Engineer: The target is the bacterial F0F1 ATP synthase subunit epsilon: MQLAIWLPHRLLVKAPCQKVMADSTEGAFTLLPRHIDCVARLVPGILLYLQDGQEHLVAVDEGVLVKCGDEVRVATRQAVLGGDLGELRDRIDREFLARDEWERKVRSAAARLESSLVRRFLEFSKTA

The starting design is a 64-residue minibinder: NNNEAAEKLYDILMKFLIALQKKAKEEAKKRKENGEDIKELMKKYRKAAAEMFKDFIEVVEELQ

In silico complex, binder last:
Amino acid sequence: MQLAIWLPHRLLVKAPCQKVMADSTEGAFTLLPRHIDCVARLVPGILLYLQDGQEHLVAVDEGVLVKCGDEVRVATRQAVLGGDLGELRDRIDREFLARDEWERKVRSAAARLESSLVRRFLEFSKTA
Amino acid sequence: NNNEAAEKLYDILMKFLIALQKKAKEEAKKRKENGEDIKELMKKYRKAAAEMFKDFIEVVEELQ
Repeated sequence: MQLAIWLPHRLLVKAPCQKVMADSTEGAFTLLPRHIDCVARLVPGILLYLQDGQEHLVAVDEGVLVKCGDEVRVATRQAVLGGDLGELRDRIDREFLARDEWERKVRSAAARLESSLVRRFLEFSKTA
Repeated sequence: NNNEAAEKLYDILMKFLIALQKKAKEEAKKRKENGEDIKELMKKYRKAAAEMFKDFIEVVEELQ
């Protein structure tokens, strides 16, 4: 099972895992590799994932978790890896240096994303 | 602030995932009231959500 945790501007975590535990609006839940596909709305809390027999903790904000086959993808506004808060500050400083070009790229990307998502929503609405 | 532009991609994704979920819940309610099975509807919903997330990831990867 593959976990990916996405922040609005970057991938925070990409790891093979045997288990994911998180808090949803419907309560705490556990995903194992054979768990059925699901979509869950996350509440602020701790996400735990098991990799190579070790538990890893991530503080996550509100977000969405999507499991599709062997892929688990999380989108959240903010997240902090346990025990590595100082590195988060250094990453933020580096991102400031490319801000103007980055913002232009993001605006172009946002337009493409919105067009794609509108199409997918309309396709679902037609067949629902 | 320094992440405002990047938050736009996240807000767009969340807007559509929430709208998709709301639409799916509305359709599921109608089918349950008619005594209909919702298994295929929920399968299509999960697939559409995964595809929306995939589109978001592709856009973010292009920026990296």

All structures and binding outcomes here are computed predictions, not measurements.

Would you expect N2R/Y10F/I57E to destabilise the binder–target complex?

Analyst: No, the complex is predicted to be stabilised, and this becomes the running best. On the binder's second helix, Glu57 keeps isoleucine's contacts with target Trp6 and Arg73, adding a hydrogen bond to the former and a salt bridge to the latter. On its first helix, Arg2 reaches target Trp102, while Phe10 gives up tyrosine's hydrogen bond to the target's Glu62 backbone but stays against Pro8 and Ala75 through Arg77. No single substitution can take the credit.

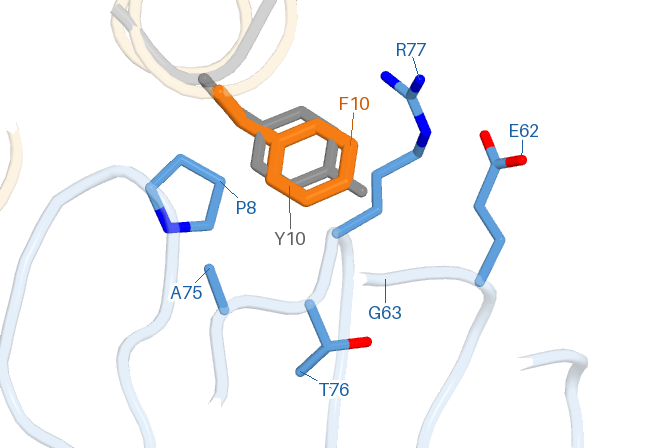
Y10F is shown near target Pro8, Glu62 and Arg77, with the old side chain gray, the new one orange and target residues blue. Each close-up shows one of several predicted models, with close polar atoms joined by dashes; only those that persist from model to model count as bonds in the text.

Engineer: Describe the binding consequence of E7Y/L20W/F53W.

Analyst: Decline, and a large predicted one. In the running best, binder Glu7 pairs with target Arg77, Leu20 touches target Phe124, and Phe53 lies on the target's strands around Val66 and Ala75. The variant cannot be placed reliably, so its contacts are unknown. The bulkier side chains may simply not fit.

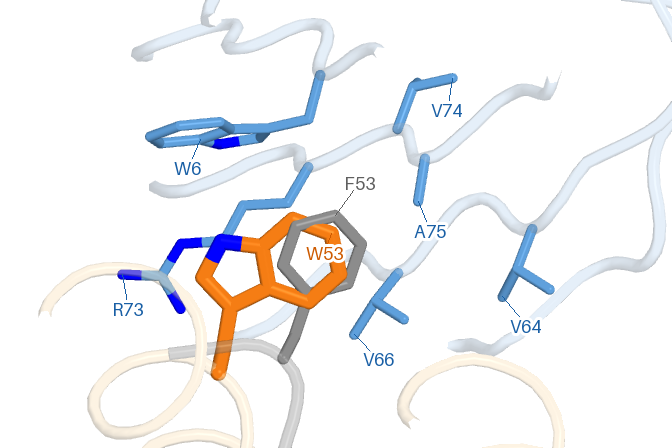
F53W is shown with target Trp6, Val64, Val66 and Arg73 through Ala75.

Engineer: Claim: the N3D variant is a better binder than the running best. Agree or disagree?

Analyst: Disagree; it is predicted to bind worse. Binder Asn3 hydrogen-bonds to target His9, whereas aspartate only rests against it, and the binder's Glu7 loses its salt bridge to target Arg77. The site may need the amide's hydrogen-bond donor, which aspartate lacks.

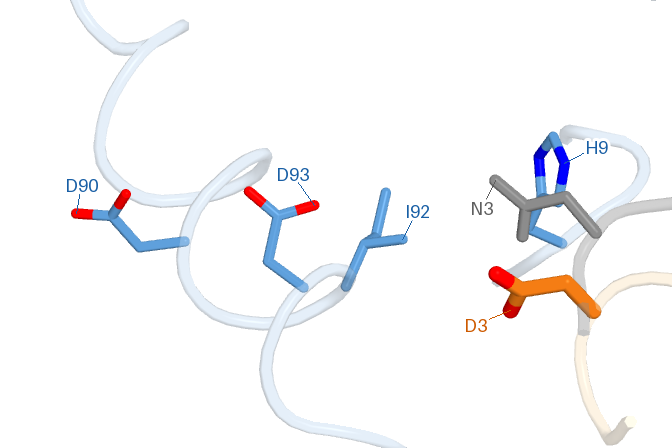
N3D is shown with target His9, Asp90, Ile92 and Asp93.

Engineer: What's the likely effect of L9R/A19E/R46D?

Analyst: A predicted loss in binding. Binder Leu9 sits against Ala109, Ala110 and Leu113 on the target helix; arginine leaves them to hydrogen-bond with the target's Pro8 backbone. Binder Glu19 touches target Phe121 as alanine does. Binder Asp46 loses arginine's hydrogen bond to the backbone of target Asp37 and puts acid beside acid. Lost nonpolar packing and repulsion could both contribute.

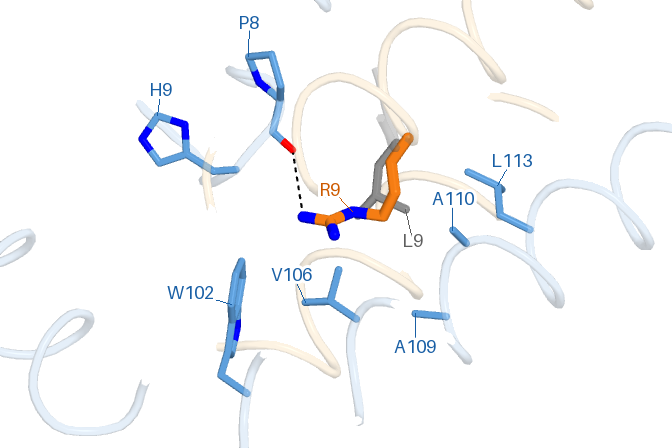
L9R is shown with target Pro8, Ala109, Ala110 and Leu113.

Engineer: Would you expect V60E to help this binder engage the target?

Analyst: No, it is expected to hinder engagement. Val60, late in the binder's second helix, nestles against target Trp6, Pro8, His9 and Arg10. Glutamate keeps only Trp6, and the hydrogen bond from binder Asn3 to target His9 disappears. A compact nonpolar side chain seems to suit this target loop better.

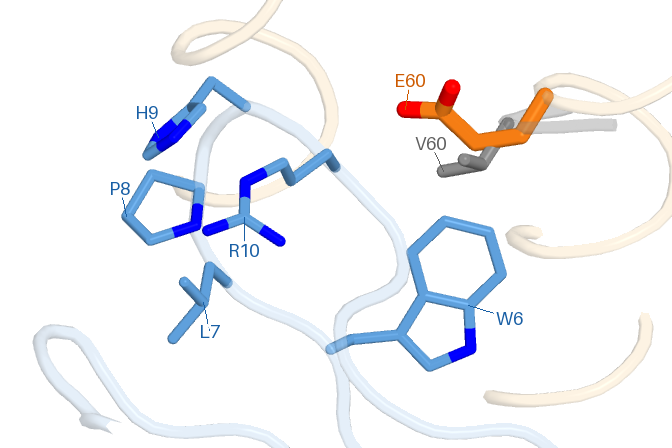
V60E is shown with target Trp6 through Arg10.

Engineer: Would you expect E7Q to destabilise the complex?

Analyst: No, the model has it greatly stabilised, so Gln7 joins the running best. The binder's first helix trades a salt bridge with target Arg77 for hydrogen bonds to both that residue's side chain and its backbone. Binder Asn3 also gains a bond to that backbone. Glutamine can both donate and accept hydrogen bonds, which plausibly matches this loop better than a negative charge does.

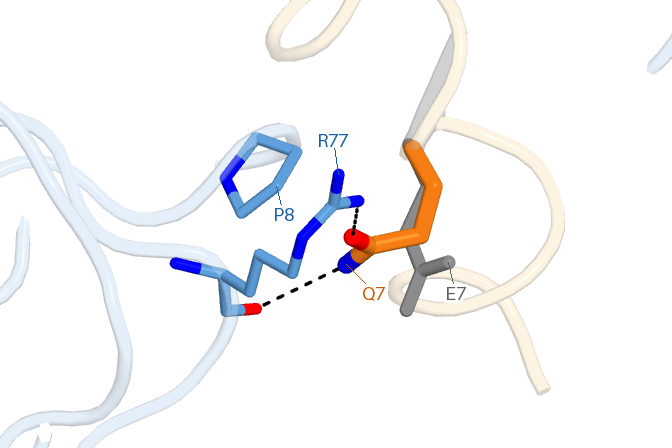
E7Q is shown with target Pro8 and Arg77.

Engineer: What is the binding consequence of R2N/A5G/L9I?

Analyst: Decline, predicted to be steep. Binder Arg2 contacts target His9, Glu95 and Trp102, while asparagine merely grazes Glu95. Binder position 5 makes little contact either way, though glycine may loosen the helix. At binder position 9, isoleucine keeps target Ala110 but exchanges Ala109 for Val106. This step cannot separate those effects.

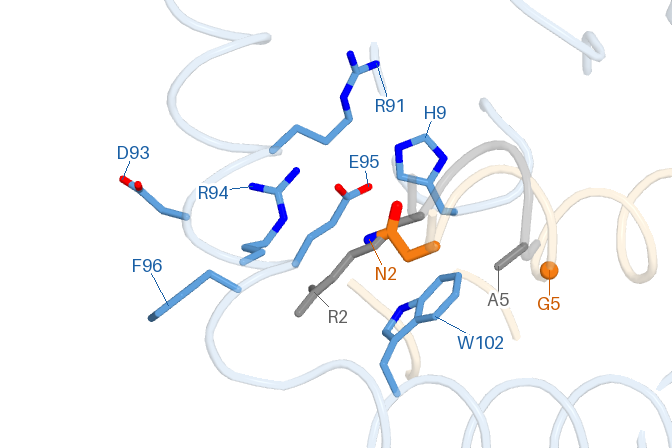
R2N/A5G is shown with target His9, Glu95 and Trp102.

Engineer: Claim: L9I alone gives a better binder than the running best. Agree or disagree?

Analyst: Disagree; predicted binding is worse. Binder Leu9 meets target Ala109 and Ala110, whereas isoleucine here reaches only Val106. Both are hydrophobic, so shape is the likely issue: isoleucine branches nearer the backbone and may fit less well against the alanines.

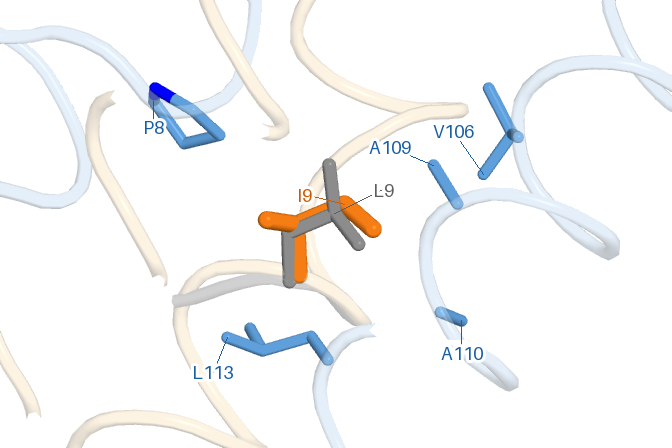
L9I is shown with target Val106, Ala109, Ala110 and Leu113.

Engineer: What's the likely effect of R2N alone?

Analyst: No real change in predicted binding, and the running best keeps Arg2. Asparagine touches target Ile92 instead of His9, Glu95 and Trp102, so arginine's contacts look dispensable. The steep decline with R2N/A5G/L9I therefore probably reflects L9I together with the glycine, or an interplay among the substitutions.

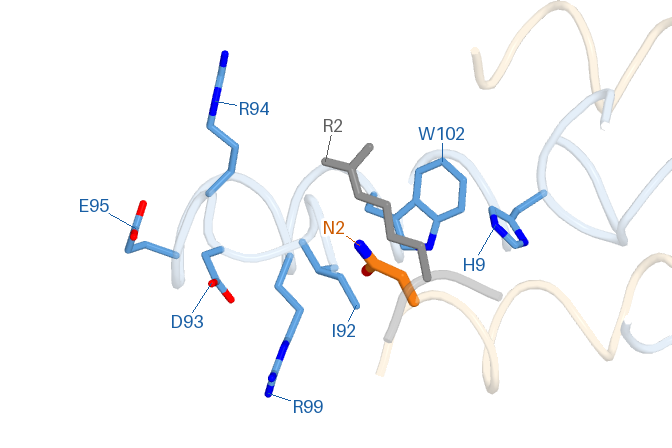
R2N is shown with target His9, Ile92, Glu95 and Trp102.

Engineer: Would you expect K8Q/R31E/E62A to help the binder engage?

Analyst: No, modelled engagement seems unaffected, and these are not carried forward. Binder Gln8 keeps lysine's contact with target Ala110 and adds Val106. Binder Glu31 loses arginine's faint touch on target Ala128, and binder Ala62 gives up a salt bridge to target Arg112. Either that bridge matters little or the other changes offset its loss.

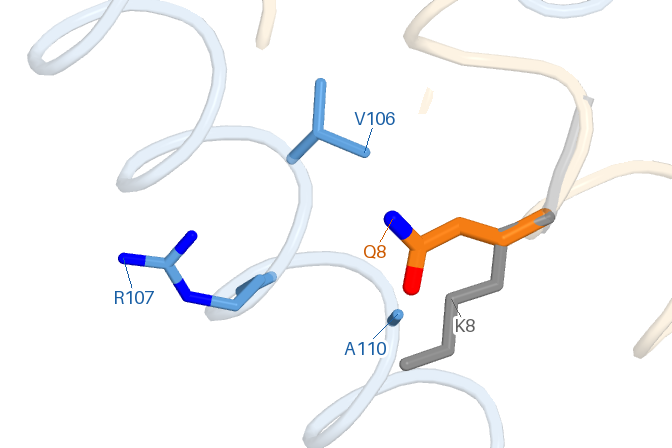
K8Q is shown with target Val106, Arg107 and Ala110.

Engineer: Would you expect I12K to destabilise the complex?

Analyst: Yes, it is predicted to be destabilised. Ile12, on the binder's first helix, lies against target Ala110, Leu113 and Glu114. Lysine forms a salt bridge with Glu114 but lets go of Leu113, and binder Lys15 loses its own bridge to that glutamate. The design apparently sacrifices hydrophobic packing just to swap one ion pair for another.

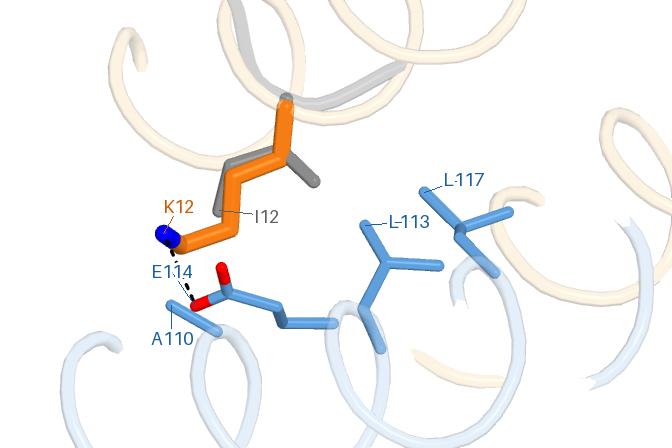
I12K is shown with target Ala110, Leu113, Glu114 and Leu117.

Engineer: Describe the binding consequence of E27I/A48T/F53M.

Analyst: Improvement, by prediction, and all three enter the running best. On the binder's second helix, Met53 keeps phenylalanine's contacts with target Val66 and Arg73 through Ala75, while exchanging Trp6 for Val64. Its flexible chain may follow these strands more closely. Binder Thr48 adds target Arg120 to alanine's contact with Phe124, and binder Ile27 touches target Ala128 as glutamate does. Their separate contributions are unresolved.

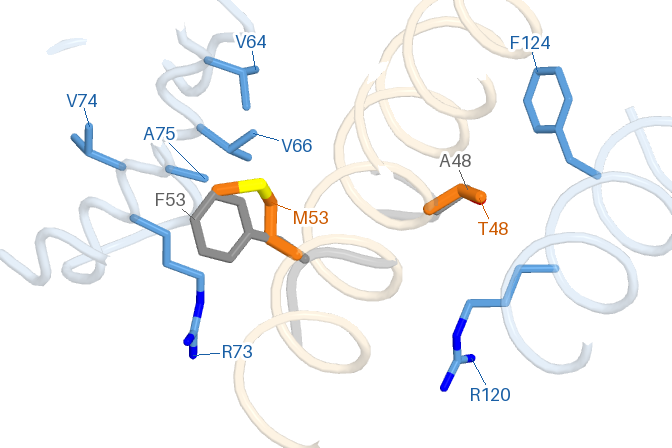
F53M/A48T is shown with target Val64, Val66, Arg73, Arg120 and Phe124.

Engineer: Claim: F10L/L20T/E57K binds better than the running best. Agree or disagree?

Analyst: Disagree; it is computed to bind far worse. Binder Phe10 fits among target Pro8, Glu62, Gly63 and Ala75 through Arg77, but leucine finds no lasting contact. Neither does binder Lys57, which forfeits glutamate's bonds to target Trp6 and Arg73 and may be repelled by that arginine. Binder Thr20 still touches target Phe124, so the other two substitutions are the likelier causes.

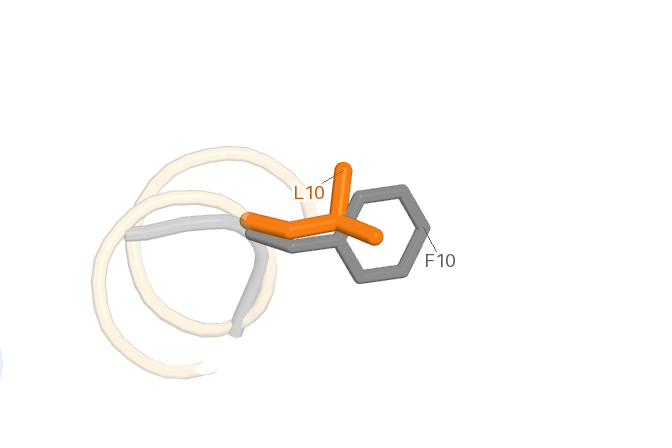
F10L is shown with the old binder laid onto the new pose, where no target residue is close enough to be drawn.

Engineer: What's the likely effect of F56L?

Analyst: A large loss in predicted binding. Phe56, on the binder's second helix, spans target Pro8, Ala75 and Leu113, linking a loop, a strand and a helix. Leucine retains only Leu113, and binder Phe10 also loses touch with Pro8. Hydrophobicity alone seems insufficient here without the ring's reach and broad face.

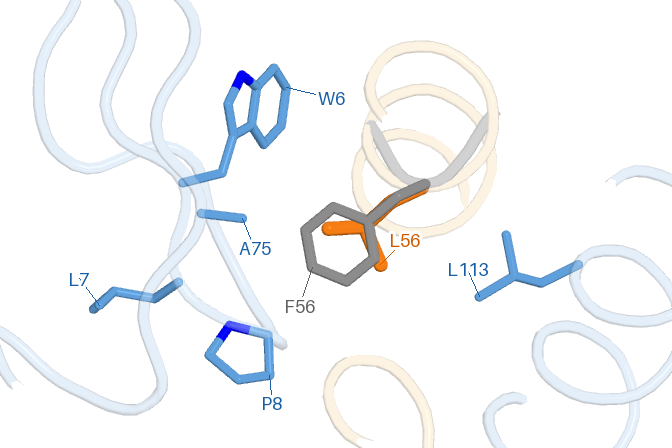
F56L is shown with target Pro8, Ala75 and Leu113.

Engineer: Would you expect F16Y/A19V/M52L to help the binder engage?

Analyst: No, it is expected to hinder engagement severely. Binder Tyr16 keeps phenylalanine's contacts with target Glu114, Leu117 and Val118 and adds a hydrogen bond to Glu114. Binder Val19, like alanine, meets target Phe121. Binder Leu52 holds target Leu117 and Arg120 but loses methionine's reach to Phe121. Crowding or a partly buried hydroxyl might be costly, but the contacts don't readily explain so large a drop.

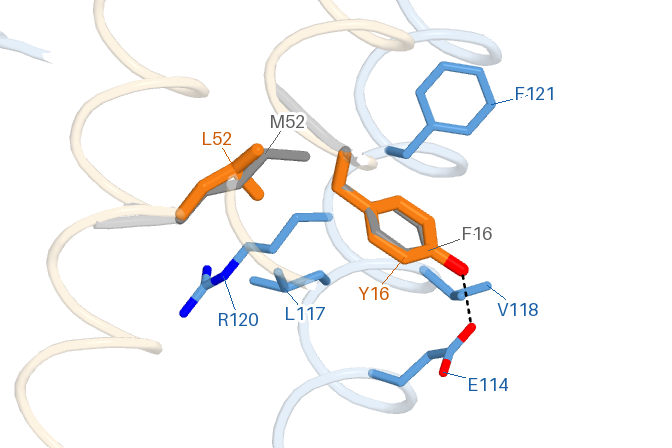
F16Y/M52L is shown with target Glu114, Leu117, Val118, Arg120 and Phe121.

Engineer: Would you expect A49M/M53F/V60L to destabilise the complex?

Analyst: Yes, the prediction is strong destabilisation. Binder position 49 only brushes the target with either residue. Returning binder position 53 to phenylalanine regains target Trp6 but loses Val64 and Val66. Binder Leu60 keeps only target Trp6, as glutamate does there, and binder Gln7 loses its hydrogen bonds to target Arg77. That suggests valine's shape matters, though this step doesn't isolate it.

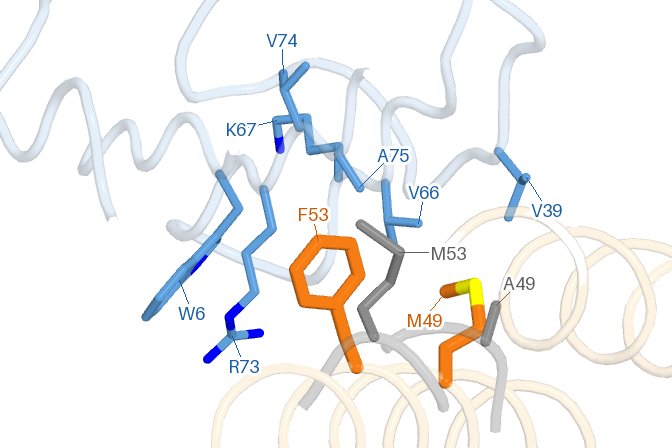
M53F/A49M is shown with target Trp6, Val39, Val66 and Arg73.

Engineer: Which design is the best overall?

Analyst: The one carrying N2R/E7Q/Y10F/E27I/A48T/F53M/I57E. It is predicted to bind far better than the start, with a confidently modelled interface. Its sequence is: NRNEAAQKLFDILMKFLIALQKKAKEIAKKRKENGEDIKELMKKYRKTAAEMMKDFEEVVEELQ

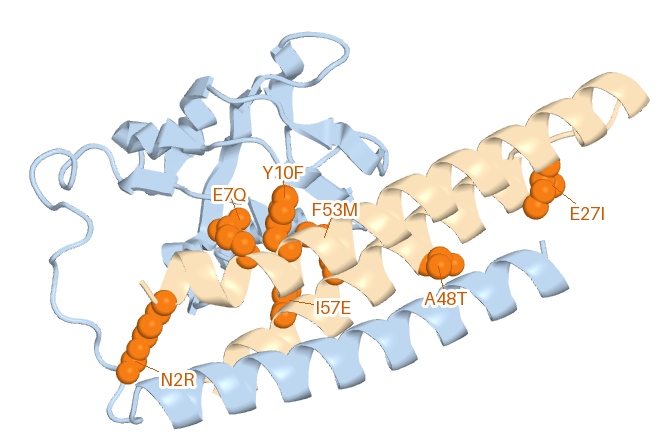
The whole final complex is shown with the target pale blue, the binder pale orange and side chains that differ from the start as orange spheres.

Engineer: What does this target want from a binder?

Analyst: The predictions favor a closely fitted nonpolar face with specific hydrogen bonds around it. Single substitutions give the clearest support. The binder does better with aromatic Phe56 spanning target Pro8, Ala75 and Leu113, with Leu9 and Ile12 against the target helix, and with compact Val60 beside the target's Pro8 loop. Neutral amides are favored over acids at binder Gln7, facing target Arg77, and Asn3, facing target His9.

Grouped substitutions give more tentative support to the binder's aromatic Phe10 and Phe16, its flexible Met52 and Met53, and acidic Glu57 beside target Trp6 and Arg73. Binder positions 2, 8, 31 and 62 appear tolerant of the substitutions tried.

The predictions argue against placing charges at the binder's nonpolar positions 12 and 60, shrinking Phe56, changing the branching at position 9, or enlarging several interface residues at once. A new salt bridge or hydrogen bond is no assurance of better predicted binding when packing is lost along with it.